# Tuning a minibinder against a Pasteurella atlantica protein

The binder covered a largely helical surface of the nucleotidyltransferase substrate binding protein from Pasteurella atlantica, where lysines and arginines lay among acidic residues, leucines and a tyrosine. All structures and binding effects described here were predicted by computation, not measured at the bench.

Target sequence: MENLKNTRFKQRLENFEKAFLQLQKAVSRADELDDLSKEGLIQRFEYTFELAWKTLKDYLESEGEITTSPRQVLKQAFKMNLLDNGELWITMLDKRNLMAHTYNEDYFKQVFESIVNQYFEQIEKLYIQLKEFR

Starting binder sequence: SENEELEKILEAIVFNIDQAIMALKAIRIDLNQWARFLEKKGEKEKAKEVKEEVKEVEEAIKILEKLEKKFSKRLKEVYKKVKKERKERKKQ

Backbone model:
Amino acid sequence: MENLKNTRFKQRLENFEKAFLQLQKAVSRADELDDLSKEGLIQRFEYTFELAWKTLKDYLESEGEITTSPRQVLKQAFKMNLLDNGELWITMLDKRNLMAHTYNEDYFKQVFESIVNQYFEQIEKLYIQLKEFR
Amino acid sequence: SENEELEKILEAIVFNIDQAIMALKAIRIDLNQWARFLEKKGEKEKAKEVKEEVKEVEEAIKILEKLEKKFSKRLKEVYKKVKKERKERKKQ
């Protein structure tokens, strides 16, 4: 029922908020992190990103939109103006499995810099938008 | 209908399994943070013990992911039955 799906959205949003705030704290100290702590930031980003698109999925379902894949969720959310850079969100989705498991030091640094300088801002904008629906 | 009730039950099961998976992923992050704290203190043997606990959490996630896929498949089958039942009611 719609009421149950709205409850599910709100429950997921609470978890997304907690994850976002911890990621925000880590990003705010990015210049101070040693290599082990940078790994931790990447792990928190992956978790937060997963919660972000699942929160979007739950929101869309509470509004009557059925989605069958993470890619469909992101495309529909962009169509509804919930995301302002749909291509960057698709890039994050396509690369999500590679962020935490890279053994290449140069790629690790590139992933870390992308999170801090590009991806986090997108997650933050989405959080602010979804918080309005609480 | 019986299928509409089964649909609601399966939706709840799939949602709750996914919530459990996400909670385990949060535990994994916290355990990794604890292991990194121990490494910084020079307590490498204790850090190794925590990393073994991380592996146990990962195994639990895999078990739940398999279960989630199983129930999700059943849910898709029930959706088809409910959709057919609603079409037949509209023709009456």

The 92-residue binder laid its first helix across this surface. Each mutant was made from, and compared with, the best design so far, called the baseline.

## Mutant 1: K8L

K8L yielded a binder predicted to grip the target less firmly than the baseline. Binder Lys8, in the first helix, had rested against target Met1, whereas leucine found no lasting partner, perhaps because it was shorter. Lysine stayed.

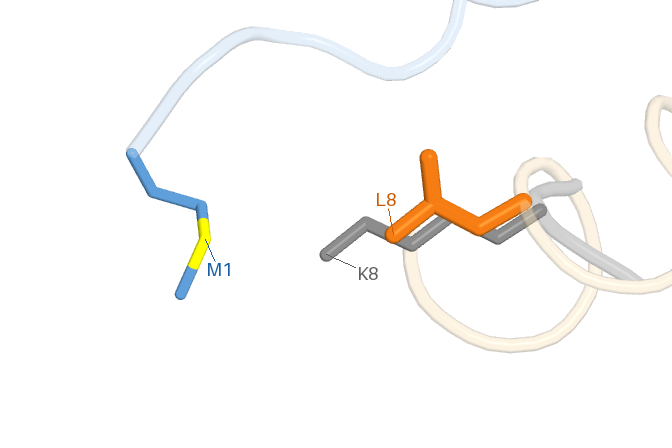
The K8L swap near target Met1, with the old side chain gray, the new one orange and the target residue blue. In every panel, a dashed line is a polar contact in that particular model; a bond that most other predictions lack is treated as absent in the text.

## Mutant 2: M22V

In the model, M22V appeared to leave the binder far worse at binding. Binder Met22, midway along the first helix, had nestled among target Tyr47, Glu50, Leu51 and Lys54, with a backbone hydrogen bond to Tyr47. Valine kept only the packing against Tyr47 and Leu51, and binder Ala26 lost touch with Tyr47. The short, branched side chain probably could not fill the same space, and the swap was dropped.

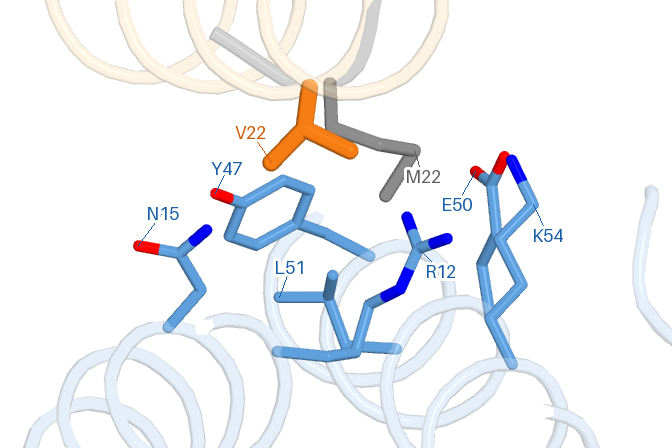
M22V among target residues including Tyr47, Glu50, Leu51 and Lys54.

## Mutant 3: E11D and A20V

With E11D and A20V in the first helix, the direction of predicted binding was upward. Binder Glu11 had only grazed target Lys5 and Arg8, but aspartate formed salt bridges with them, suggesting that the shorter chain placed its charge better. Binder Asn32 also came against target Gln43. Binder position 20 had no steady contact before or after, although neither swap was tested alone. Both entered the baseline.

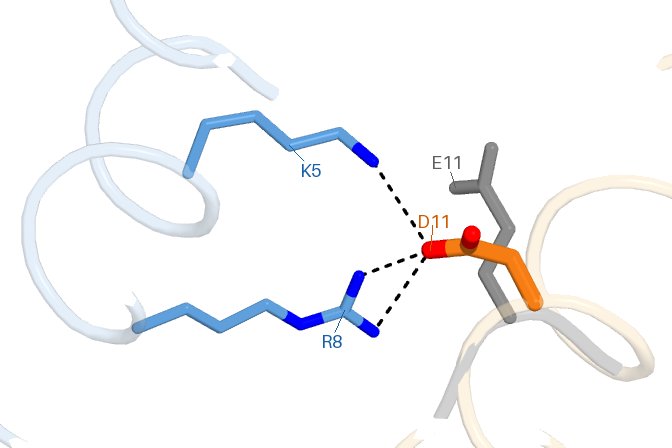
E11D beside target Lys5 and Arg8.

## Mutant 4: F15L and I29L

Were the binder to take on F15L and I29L, the model indicated, binding would hardly change. Along the first helix, Leu15 lay against target Arg8 as phenylalanine had, while Leu29 kept target Arg44 and Tyr47 and added Gln43. Binder Arg36 and Glu39 gained packing against target Gly40 and Leu36 respectively, but binder Gln19 lost its hydrogen bond to target Arg12. Gains and losses may have cancelled, and neither swap was kept.

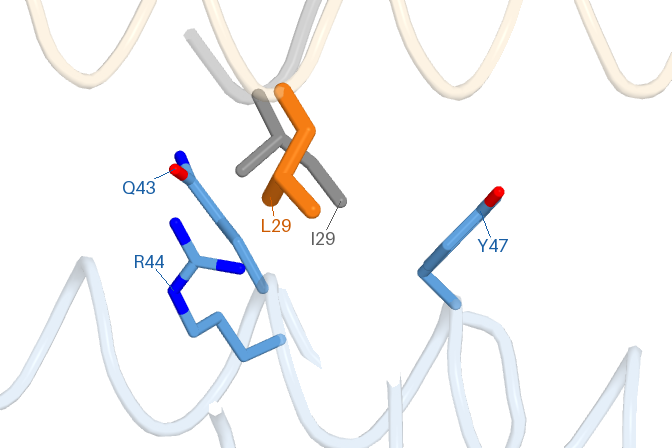
I29L beside target Gln43, Arg44 and Tyr47.

## Mutant 5: F15Y

The F15Y mutant was assessed next, and its computed binding was stronger than the baseline's. Both rings leaned on target Arg8, so the contacts did not explain the gain. Tyrosine's hydroxyl may have suited the polar surroundings better. Tyr15 joined the baseline.

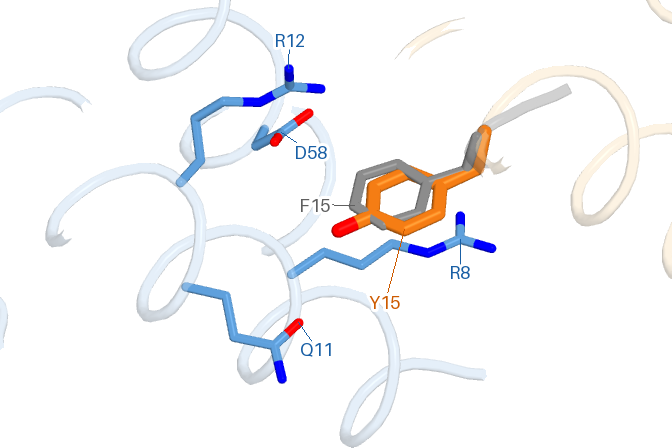
F15Y with target Arg8, Gln11, Arg12 and Asp58.

## Mutant 6: A60L

The modelled interaction between the target and the A60L mutant was essentially unaffected. Position 60 lay in the binder's second helix, where neither alanine nor the bulkier leucine steadily touched the target. Alanine was retained.

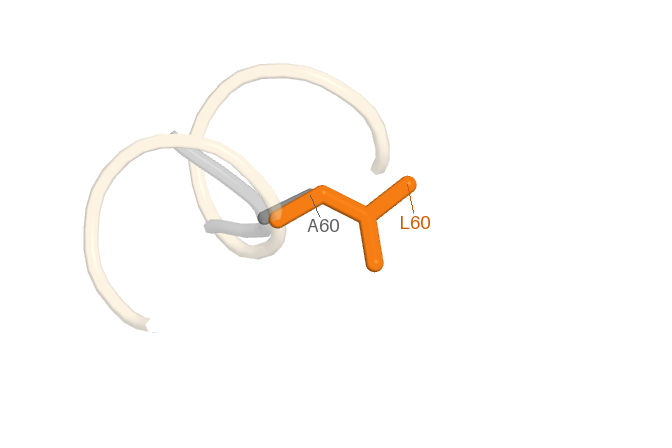
A60L, with no target residue near enough to be drawn.

## Mutant 7: K8E and D11E

Together, K8E and D11E yielded a binder expected to hold the target less firmly than the baseline. Binder position 8 lost its faint contact with target Met1. Binder Glu11 kept the salt bridge to target Lys5 but not to Arg8, while binder Tyr15 gained a hydrogen bond to target Gln11. Either the lost bridge or the charge reversal at position 8 could have been responsible, and both swaps were discarded.

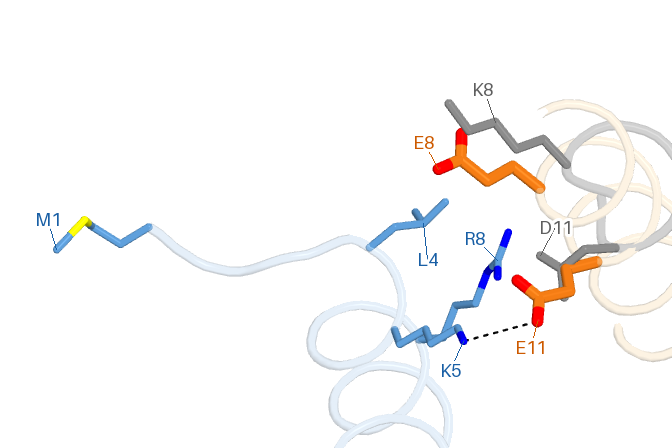
K8E and D11E with target Met1, Leu4, Lys5 and Arg8.

## Mutant 8: M22I and N32Q

In the model, M22I with N32Q appeared to leave the binder worse at binding. Binder Ile22 touched only target Leu51, giving up Tyr47, Glu50 and Lys54. Farther along the helix, Gln32 met target Gln43 just as asparagine had. The earlier valine result made branching at position 22 the likelier cause, though this pair did not isolate it. The baseline stood.

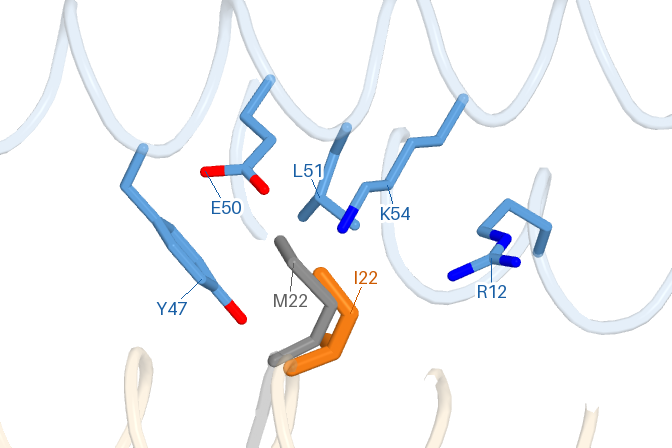
M22I with target Arg12, Tyr47, Glu50, Leu51 and Lys54.

## Mutant 9: K25Y and R36Y

For K25Y with R36Y, both in the first helix, predicted binding moved downward. Binder Tyr25 still lay against target Tyr47 and Glu50 but lacked lysine's salt bridge to Glu50. Binder Tyr36 kept target Leu36 but lost arginine's hydrogen bond to target Gln43.

The binder also shifted. Its Arg28 and Lys51 gained salt bridges to target Glu46 and Glu39, but its Glu65 approached the like-charged target Glu50, and other contacts vanished, including the hydrogen bond from binder Gln33 to target Arg44. Aromatic packing apparently could not replace the original polar pairings, and neither swap was kept.

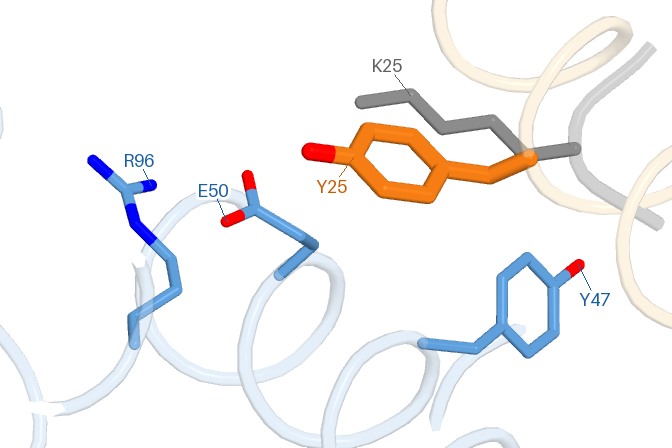
K25Y with target Tyr47, Glu50 and Arg96.

## Mutant 10: E39L and Y79R

When the binder took on E39L and Y79R, the result was a predicted improvement in binding. Late in the first helix, Glu39 had merely brushed target Leu36, whereas leucine settled against it, a plausible hydrophobic gain. In the second helix, Arg79 preserved tyrosine's contact with target Ile66, although it brought positive charge near target Lys5. Binder Lys76 lost contact with target Thr68. The swaps' effects could not be separated, and both were carried forward.

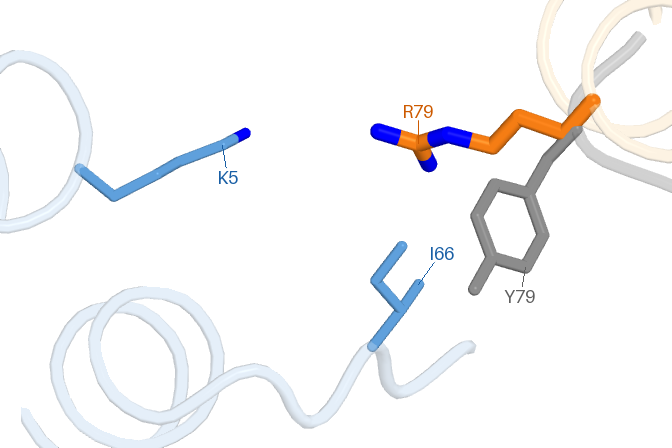
Y79R beside target Lys5 and Ile66.

## Mutant 11: K25P

For the K25P mutant, computed binding was far weaker than the baseline's. Proline touched target Tyr47 but lost the packing and salt bridge with Glu50. Other contacts rearranged: binder Asp30 gained a salt bridge to target Arg44, for example, while binder Asp18 stopped packing against target Lys54. Lacking a backbone amide hydrogen, proline probably also strained the helix. Lysine stayed.

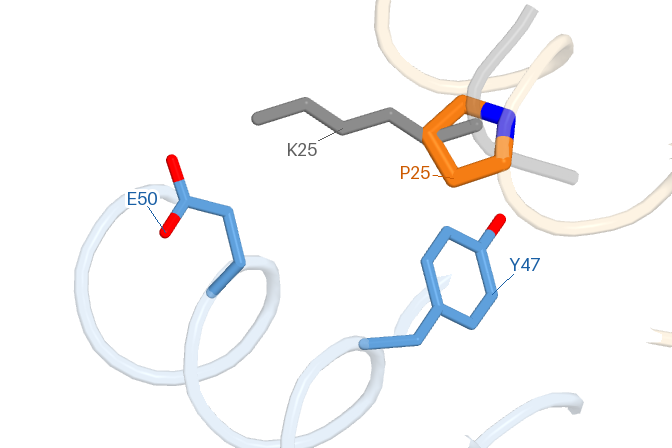
K25P beside target Tyr47 and Glu50.

## Mutant 12: D18L and A26V

With D18L and A26V, the predicted interaction with the target suffered badly. In the first helix, binder Asp18 had formed salt bridges with target Arg12 and Lys54, and binder Ala26 had sat against target Tyr47. The mutant could not be placed reliably, so its contacts were unknown. Removing an acid from between basic residues was a plausible cause, though valine might also have contributed. Both swaps were rejected.

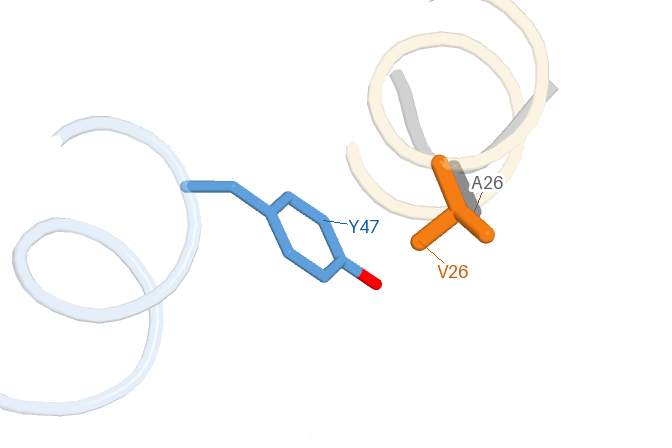
A26V near target Tyr47, with the mutant laid onto the baseline's pose.

## Mutant 13: M22R

M22R yielded a binder predicted to grip far less firmly than the baseline. No trustworthy bound arrangement emerged. Arginine had length to spare, but its bulky, charged tip was probably unwelcome where methionine had fitted against target Leu51 and Lys54. Methionine remained.

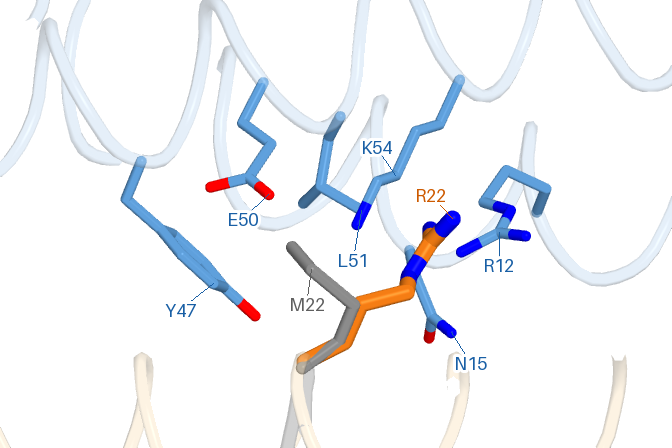
M22R laid onto the baseline's pose, near target residues including Tyr47, Glu50, Leu51 and Lys54.

## Mutant 14: A26M

In the model, A26M appeared to leave the binder no better or worse at binding. Methionine met target Tyr47 as alanine had, so the site seemed to accept a larger, flexible side chain without rewarding it. The baseline kept alanine.

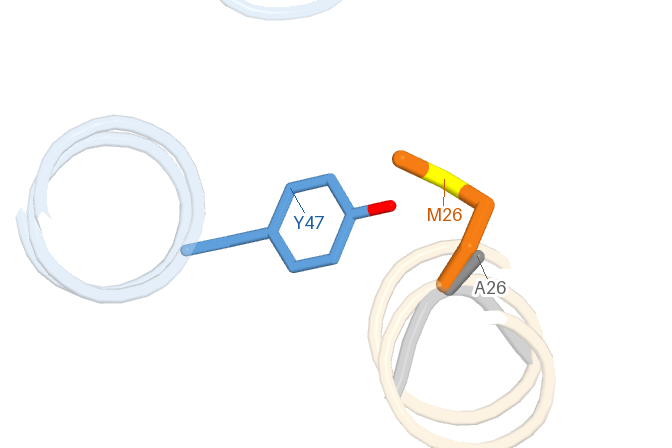
A26M beside target Tyr47.

## Mutant 15: K8R

With K8R, predicted binding moved in neither direction. Arginine rested on target Met1 as lysine did. Alongside the leucine and glutamate mutants, this suggested that a long, basic side chain suited binder position 8. The swap was not adopted.

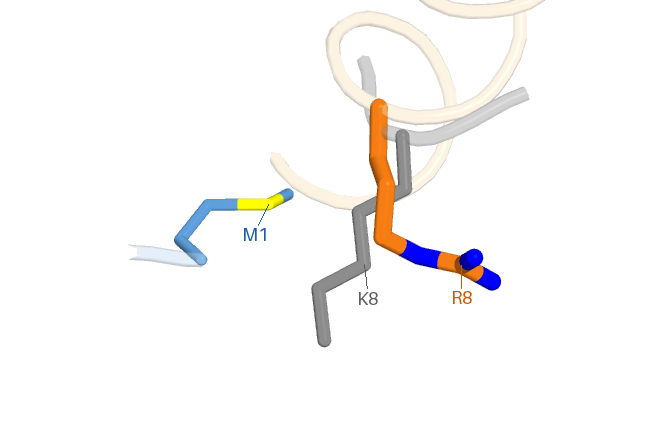
K8R beside target Met1.

## Mutant 16: K40H

Were the binder to take on K40H, the expected result would be little change in binding. Binder Lys40, near the end of the first helix, had made a salt bridge to target Asp34, touched Leu36 and hydrogen-bonded to Ser37. Histidine kept Leu36, lost Ser37 and met Asp34 through a hydrogen bond, which apparently sufficed. Lysine was retained.

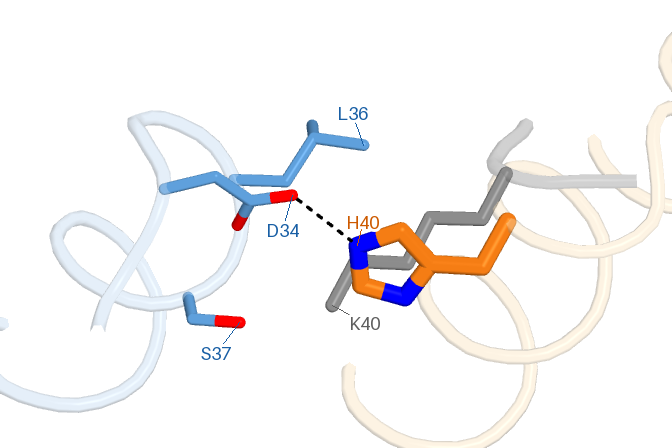
K40H with target Asp34, Leu36 and Ser37.

## What the target wanted from a binder

The best design was mutant 10, carrying E11D, F15Y, A20V, E39L and Y79R. It was predicted to bind far better than the starting design, through a confidently modelled interface.

Final binder sequence: SENEELEKILDAIVYNIDQVIMALKAIRIDLNQWARFLLKKGEKEKAKEVKEEVKEVEEAIKILEKLEKKFSKRLKEVRKKVKKERKERKKQ

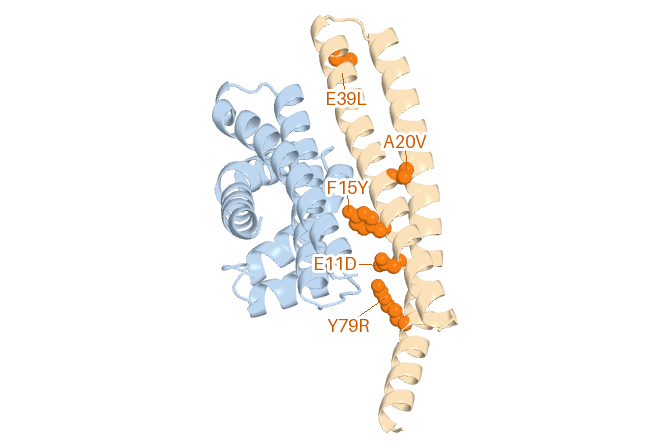
The final complex, with the target pale blue, the binder pale orange and side chains that differ from the start as orange spheres.

The predictions favored a first helix that matched the target's chemistry along its length. At one end, aspartates at binder positions 11 and 18 paired with the basic patch of target Lys5, Arg8, Arg12 and Lys54, accompanied by tyrosine at binder position 15 and lysine or arginine at 8. In the middle, the binder's flexible, unbranched Met22 fitted against target Tyr47 and Leu51, while its Lys25 paired with target Glu50. At the far end, binder Arg36, Leu39 and Lys40 gathered around target Leu36, with the basic residues adding polar contacts. Leu39 was tested only together with Arg79, which met target Ile66 from the second helix.

Extra bulk at binder position 60, or methionine at 26, earned nothing in the model. Above all, the predictions favored avoiding branched or positively charged replacements for Met22, proline at position 25, and combinations of swaps that removed the salt bridges at positions 11, 18 or 25.